# Mutating a helical minibinder against a SnoaL-like protein

Target, a SnoaL-like domain-containing protein from Betaproteobacteria: MKRIPTQTEWQALLDWYQTLTPDTLPDIGRYYAEEARFKDPFNDARGVARIQAVFRHMFQTLEHPRFTVIHALRDGDQAFITWDFHFLYAGRQMSIHGGSHLQFDADGKITLHRDYWDAAEELFEKIPLFGLPVAWLRKKLRVV

Starting binder, 64 residues: ETDDEIFIREAGRTIDIIAGLKKLLKNEGLSDEQRDNLEWFLKFFTDILKSQIAIQEEAKAAEQ

In silico complex, binder last:
Amino acid sequence: MKRIPTQTEWQALLDWYQTLTPDTLPDIGRYYAEEARFKDPFNDARGVARIQAVFRHMFQTLEHPRFTVIHALRDGDQAFITWDFHFLYAGRQMSIHGGSHLQFDADGKITLHRDYWDAAEELFEKIPLFGLPVAWLRKKLRVV
Amino acid sequence: ETDDEIFIREAGRTIDIIAGLKKLLKNEGLSDEQRDNLEWFLKFFTDILKSQIAIQEEAKAAEQ
């Protein structure tokens, strides 16, 4: 039996995402089930400890990573949020637009967190010489 | 699917991207700007691979 997060719990989660730091990351167990799964274009992590490590390494690699939630929608034990992810890396300011599908368990904790962002558009097509073939190949793979 | 199989798949994709970037960097026709951009992306994906490896090693240490 799955429970929807209360409005207070929901707002706390969104605030935690938008203000996330290495010091607040250890609070992840308040929001994620022990067996939760996180997926994005580069990661597929099972278990809260592994998810925490993914976020920890993000802070170790990127300068000033910050999420800004744009839209947050809930439907029962499901949610979808859209966001901008901003960071500095090797002297360049980056911005990635994406969204997250969240599912919750009976305790109101996240069991699934799947990030959707277009790695081809946001990263690969920006690589010199590489990006045009990637765009063309992506179109061909959709046909197959 | 096991955590080891997931790691092999995801790290494998990152390794392939890095190899592709290194191949492009051997192109003699690159402008200075193109070379700089390729090196930026090479560093970026190399750091992603390092993170993927570190996460896997941390998880295996915790399981023992």

The site includes the target's hydrophobic F42, F87, Y89 and L123 to F130, flanked by polar residues such as D44, R46, R50, H57 and R92. The binder meets it with two helices, the second making most of the contacts. All structures and binding effects here are computed, and none is measured. Each mutant is compared with the parent sequence, the best design up to that point.

## D to G at position 32

Binder D32, in helix 2, makes no lasting contact with the target. The mutant scores level with the parent sequence and is not kept. Glycine makes no contact either, which probably explains the indifference.

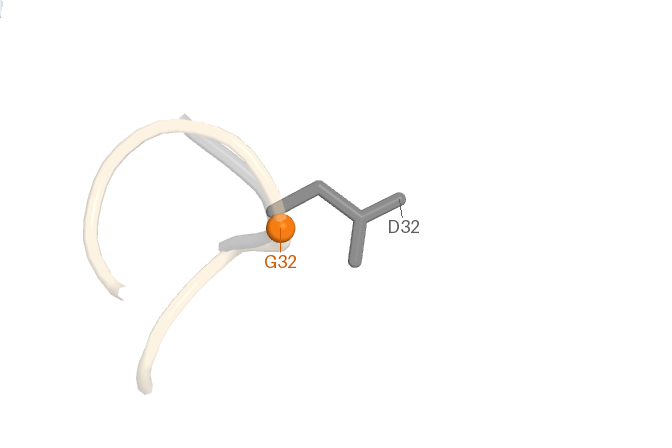
D to G at position 32, with the old binder overlaid on the new pose (old side chain gray, new orange, target residues blue, though none is near enough to draw here). Only one of the repeated predictions is pictured each time, with dashes for its possible hydrogen bonds; only those that persist from model to model count as bonds in the text.

## D to N at position 47

Binder D47, midway along helix 2, lies against target T61 and Y89 and hydrogen bonds to Y89. The mutant is predicted to bind far worse. N47 keeps that bond and the T61 contact but no longer packs on Y89, and binder K43 and F44 lose their hydrogen bonds to it. The carboxylate may organize this network in a way the neutral amide cannot.

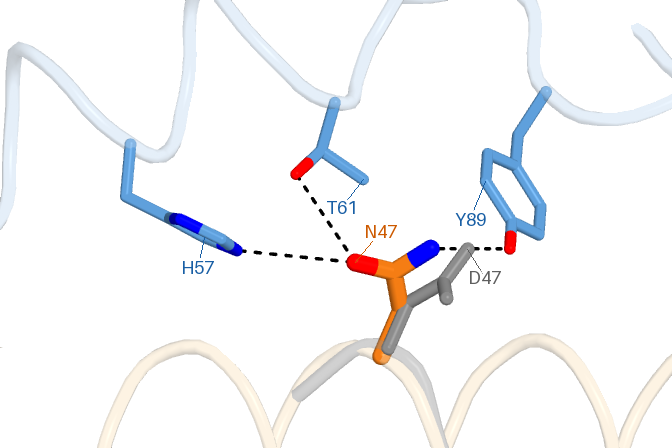
D to N at position 47, with target H57, T61 and Y89.

## D to M at position 36, K to Y at 43, F to W at 45

In helix 2, D36 forms a salt bridge with target R92, K43 hydrogen bonds to target Y89, and F45 rests on target F42 and F124. Together the mutations score far below the parent sequence. The complex cannot be modelled with confidence. Lost polar contacts or crowding by larger rings could be responsible, but the mutations cannot be separated.

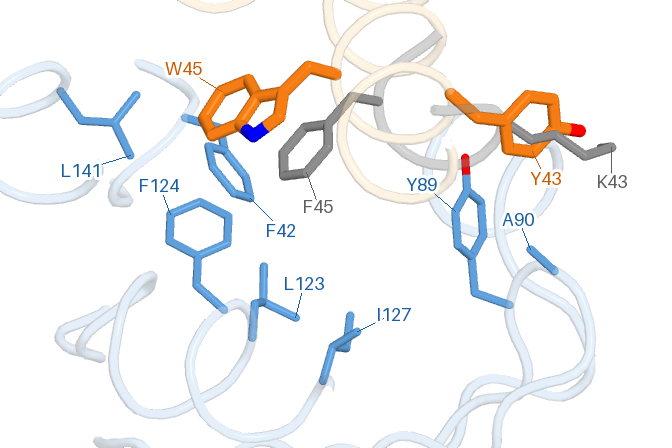
F to W at position 45 and K to Y at 43, with target residues including F42, Y89 and F124.

## I to L at position 17

Binder I17, in helix 1, touches target F124. Predicted binding is essentially unchanged, and isoleucine stays. Leucine reaches the same ring, suggesting that either branching pattern serves.

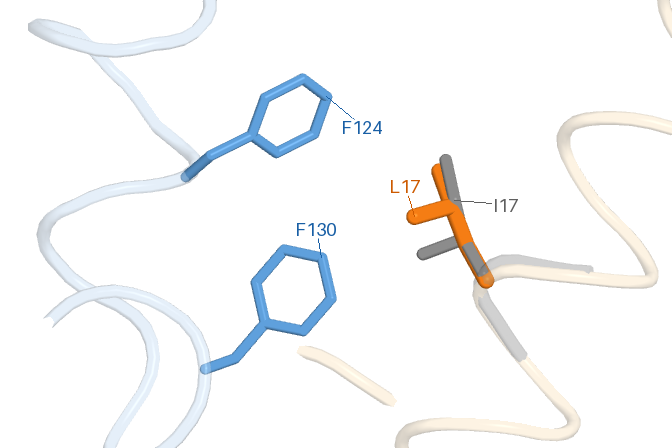
I to L at position 17, with target F124 and F130.

## E to I at position 1, L to K at 24, Q to L at 52

Binder E1 has a backbone hydrogen bond to target R46, L24 in helix 1 contacts target L129 and F130, and Q52 in helix 2 hydrogen bonds to the target's F42 backbone. The combination is expected to hurt badly, leaving no reliable placement for the binder. A charge beside a hydrophobic loop and the loss of the Q52 amide are both plausible causes.

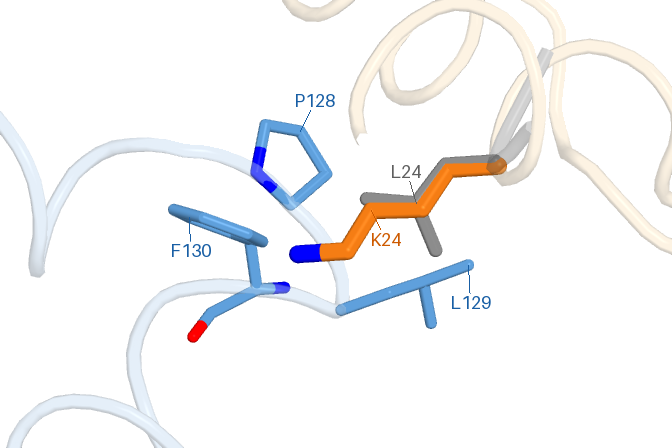
L to K at position 24, overlaid on the earlier pose, with target P128, L129 and F130.

## Q to D at position 34

Binder Q34, early in helix 2, leans on target P128. The mutant scores about the same and is set aside. Aspartate still touches P128, so this contact seems not to need the longer side chain.

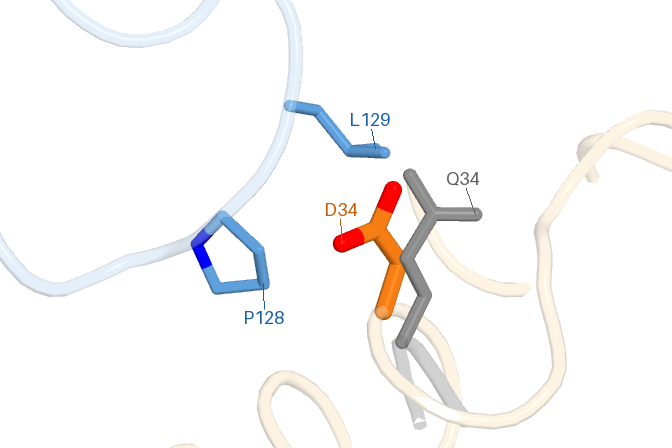
Q to D at position 34, with target P128 and L129.

## W to F at position 40

Binder W40, in helix 2, sits against target Y89, A90, R92 and M94 and hydrogen bonds to the backbone of Y89 and A90. The mutation is expected neither to help nor to hurt, and tryptophan stays. Phenylalanine keeps the packing without the hydrogen bonds, suggesting that the ring's surface matters more.

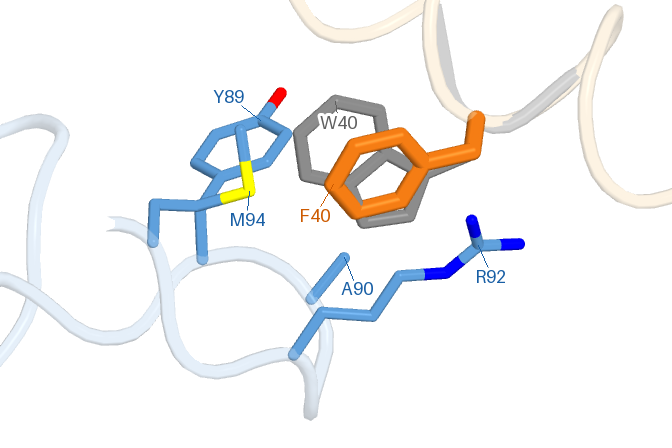
W to F at position 40, with target Y89, A90, R92 and M94.

## D to E at position 3, L to V at 38, W to E at 40

Binder D3, in helix 1, pairs with target R46 and R50. In helix 2, L38 touches target P128 and W40 covers the patch around target Y89. This mutant is predicted to bind much worse, and its position on the target is uncertain. Replacing a large ring with a charge is a likely cause, though the other mutations may contribute.

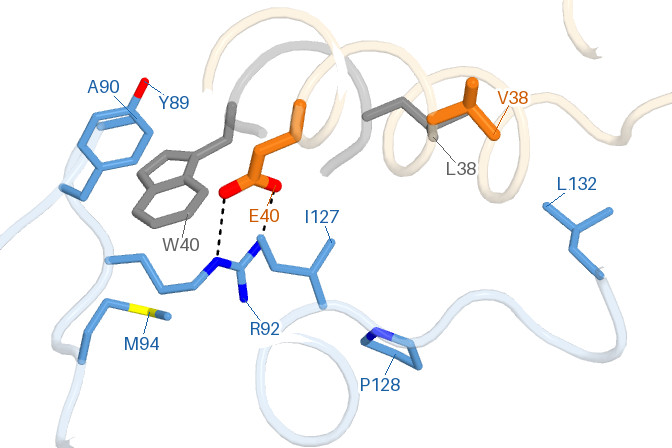
W to E at position 40 and L to V at 38, with target residues including Y89, R92, M94 and P128.

## I to D at position 55

Binder I55, late in helix 2, nestles against target A53, V54 and H57. The mutant falls far below the parent sequence, with no dependable bound structure. Aspartate probably pays to shed water against this largely nonpolar surface while giving up the isoleucine's packing.

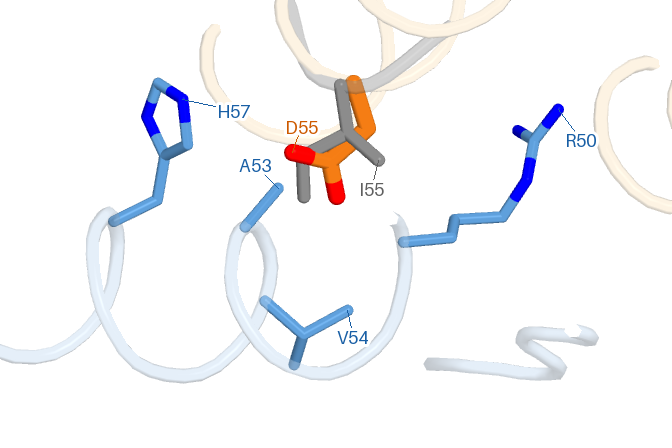
I to D at position 55, overlaid on the earlier pose, with target R50, A53, V54 and H57.

## E to L at position 10

Binder E10, in helix 1, lies close to target D44, another negative charge. The mutant is predicted to bind better and becomes the parent sequence. L10 packs against target N43 and D44, so the gain probably comes from exchanging repulsion for a close, neutral contact.

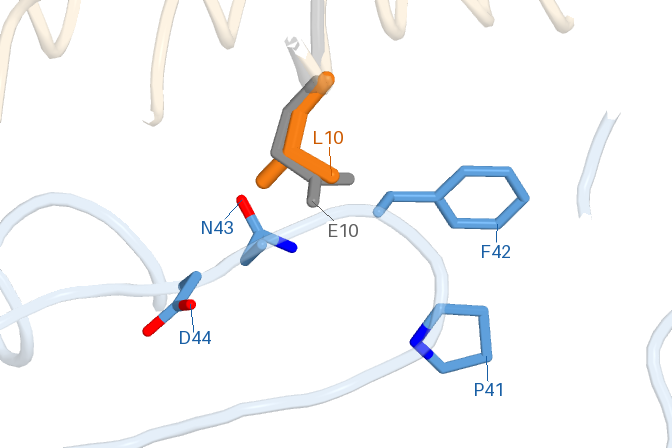
E to L at position 10, with target P41, F42, N43 and D44.

## F to L at position 41

Binder F41, in helix 2, contacts target K126 and I127. The mutant scores above the parent sequence and replaces it. L41 touches target L123 and K126, while binder W40 gains L123 and binder N37 moves from P128 to K126. Binder I17 and L21 lose their contacts with target F124 and I127. The smaller side chain may let helix 2 settle more snugly.

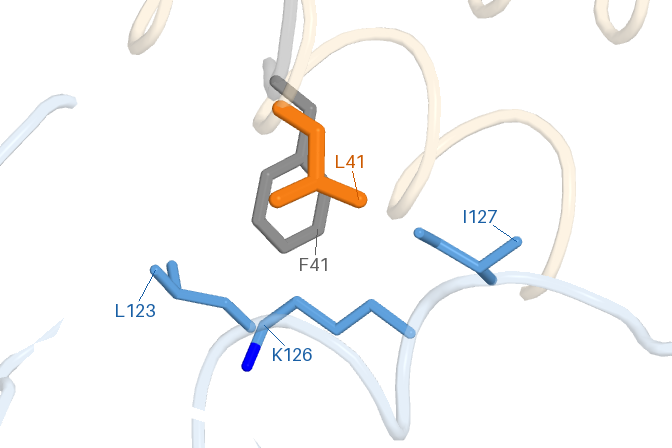
F to L at position 41, with target L123, K126 and I127.

## F to P at position 44, A to R at 54, I to F at 55

Along helix 2, F44 packs against target F87, Y89 and L123 and makes a backbone hydrogen bond to Y89. A54 grazes target H57, and I55 meets target A53, V54 and H57. The set is expected to hurt greatly. P44 retains only packing with Y89, R54 hydrogen bonds to target Q60, and F55 keeps the isoleucine's partners. Proline is the main suspect, since it removes a ring and tends to disrupt helices, but it is not tested alone.

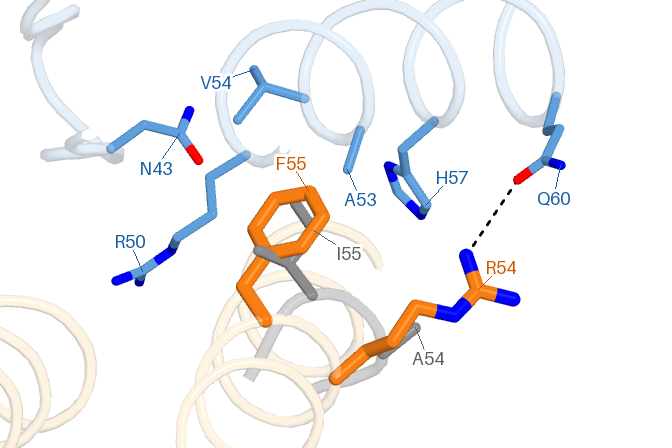
I to F at position 55 and A to R at 54, with target residues including A53, V54, H57 and Q60.

## E to K at position 58

Near the end of helix 2, E58 forms a salt bridge with target R56 and a hydrogen bond with target H57. Predicted binding is far worse. K58 loses both and puts a positive charge beside R56, while binder S51 loses a hydrogen bond to target T61. Attraction turned into repulsion is the likely reason.

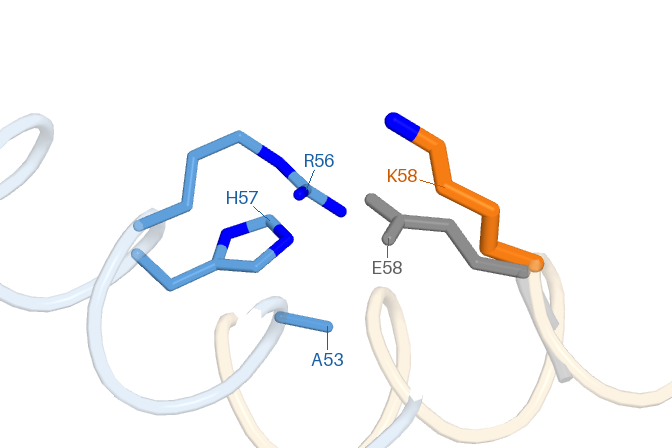
E to K at position 58, with target A53, R56 and H57.

## Q to M at position 34

Binder Q34 still rests on target P128. The mutant scores on a par with the parent sequence and is not adopted. Methionine reaches target L129, F130 and L132, but binder L38 leaves P128 and binder D36 loses a backbone hydrogen bond to R92. The gains and losses may cancel.

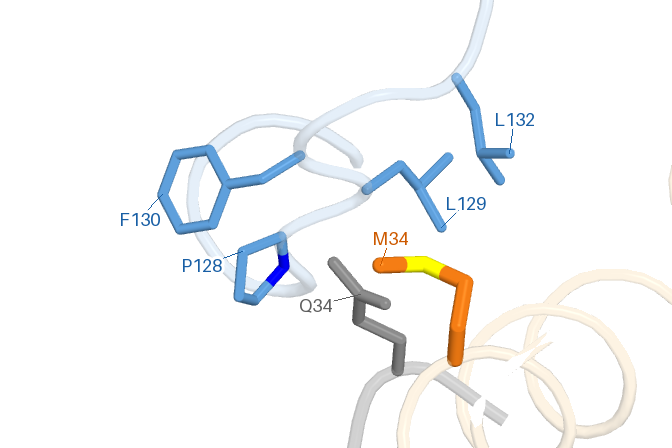
Q to M at position 34, with target P128, L129, F130 and L132.

## G to E at position 20, L to M at 24, S to N at 51

In helix 1, G20 and L24 now only brush target W136 and I127, respectively. In helix 2, S51 touches target H57 and hydrogen bonds to target T61. The combination is expected to help and becomes the parent sequence. E20 packs against target L132 and W136, M24 meets I127 and L132, and N51 keeps the serine's contacts. Binder R13 also gains a hydrogen bond to the target's R142 backbone. Longer side chains may fill a gap along helix 1, though no single mutation can be credited.

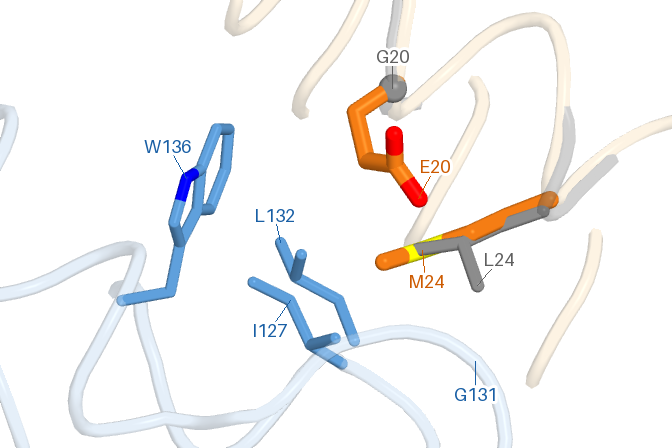
L to M at position 24 and G to E at 20, with target I127, G131, L132 and W136.

## D to E at position 36, W to D at 40, N to T at 51

Binder D36 has a backbone hydrogen bond to target R92, W40 covers target Y89, A90, R92, M94 and L123, and N51 touches target H57 and bonds to T61. The mutant scores far below the parent sequence. E36 has no stable contact, T51 keeps only H57, and D40 trades the ring's packing for a salt bridge with R92. That bridge apparently cannot offset the combined losses.

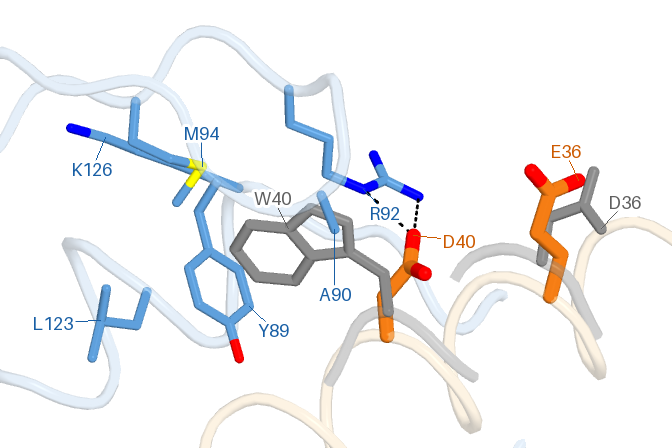
W to D at position 40 and D to E at 36, with target residues including Y89, R92, M94 and L123.

## T to W at position 2

Binder T2, just before helix 1, makes only glancing contact with target R46. The mutant is predicted to bind far worse. Tryptophan packs against R46, but binder E1 loses its backbone bond to that arginine and binder R9 its salt bridge with target D44. The bulky ring may displace this end of the binder.

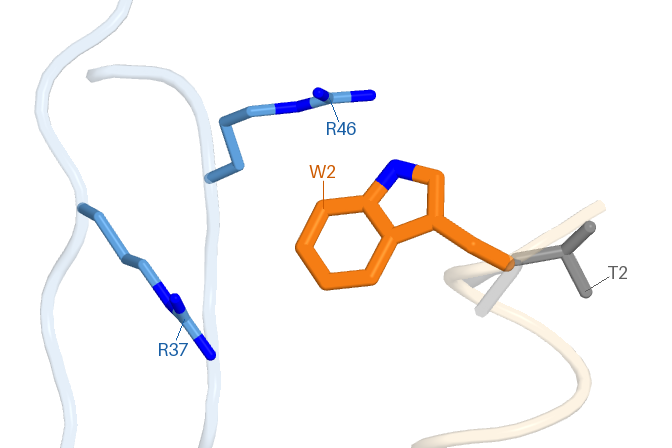
T to W at position 2, with target R37 and R46.

## D to E at position 16

Binder D16, in helix 1, now forms a salt bridge with target K140. The score hardly moves, and aspartate stays. Glutamate keeps the bridge and adds packing against target W136 and K140, so either length of acid seems adequate.

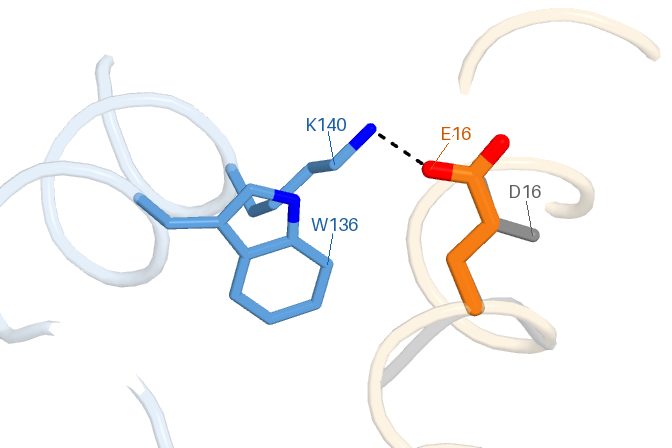
D to E at position 16, with target W136 and K140.

## I to V at position 17

Binder I17 now lies against target L137, K140 and L141. Predicted binding is about the same, and the mutation is not kept. Valine retains only L137, and binder W40 loses target L123. The contacts do not explain why these losses cost so little.

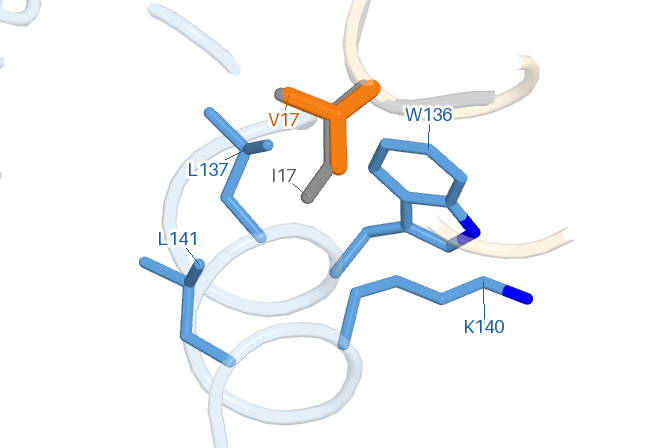
I to V at position 17, with target W136, L137, K140 and L141.

## The best design and what the target wants

The best design carries E to L at position 10, G to E at 20, L to M at 24, F to L at 41 and S to N at 51. It is predicted to bind far better than the start, with a confidently modelled interface.

Final sequence: ETDDEIFIRLAGRTIDIIAELKKMLKNEGLSDEQRDNLEWLLKFFTDILKNQIAIQEEAKAAEQ

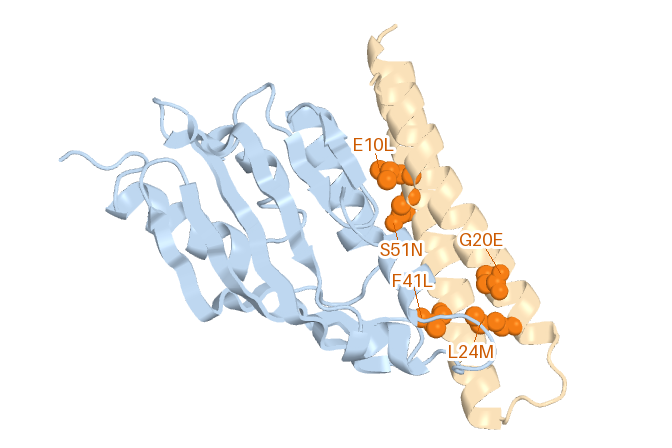
The final complex, with the target pale blue, the binder pale orange and side chains that differ from the start as orange spheres.

The predictions favor a hydrophobic face on binder helix 2: an aromatic ring at 40 beside target Y89 and M94, leucine over phenylalanine at 41, and a nonpolar side chain at 55 against target A53 and V54. Binder F44, F45 and I48 complete this face, though none is tested alone. Around it, they favor aspartate at 47 beside target Y89 and an acid at 58 facing target R56.

On helix 1, they favor leucine over glutamate at 10, near target D44. Longer side chains at 20 and 24, reaching target L132, are supported only as a set with binder N51. Positions 16, 17, 32 and 34 tolerate the substitutions tried.

The predictions argue against like charges facing each other, an acid at 55, an amide at 47 and a bulky ring at 2. An acid at 40 and proline at 44 also look risky, although both appear only alongside other mutations.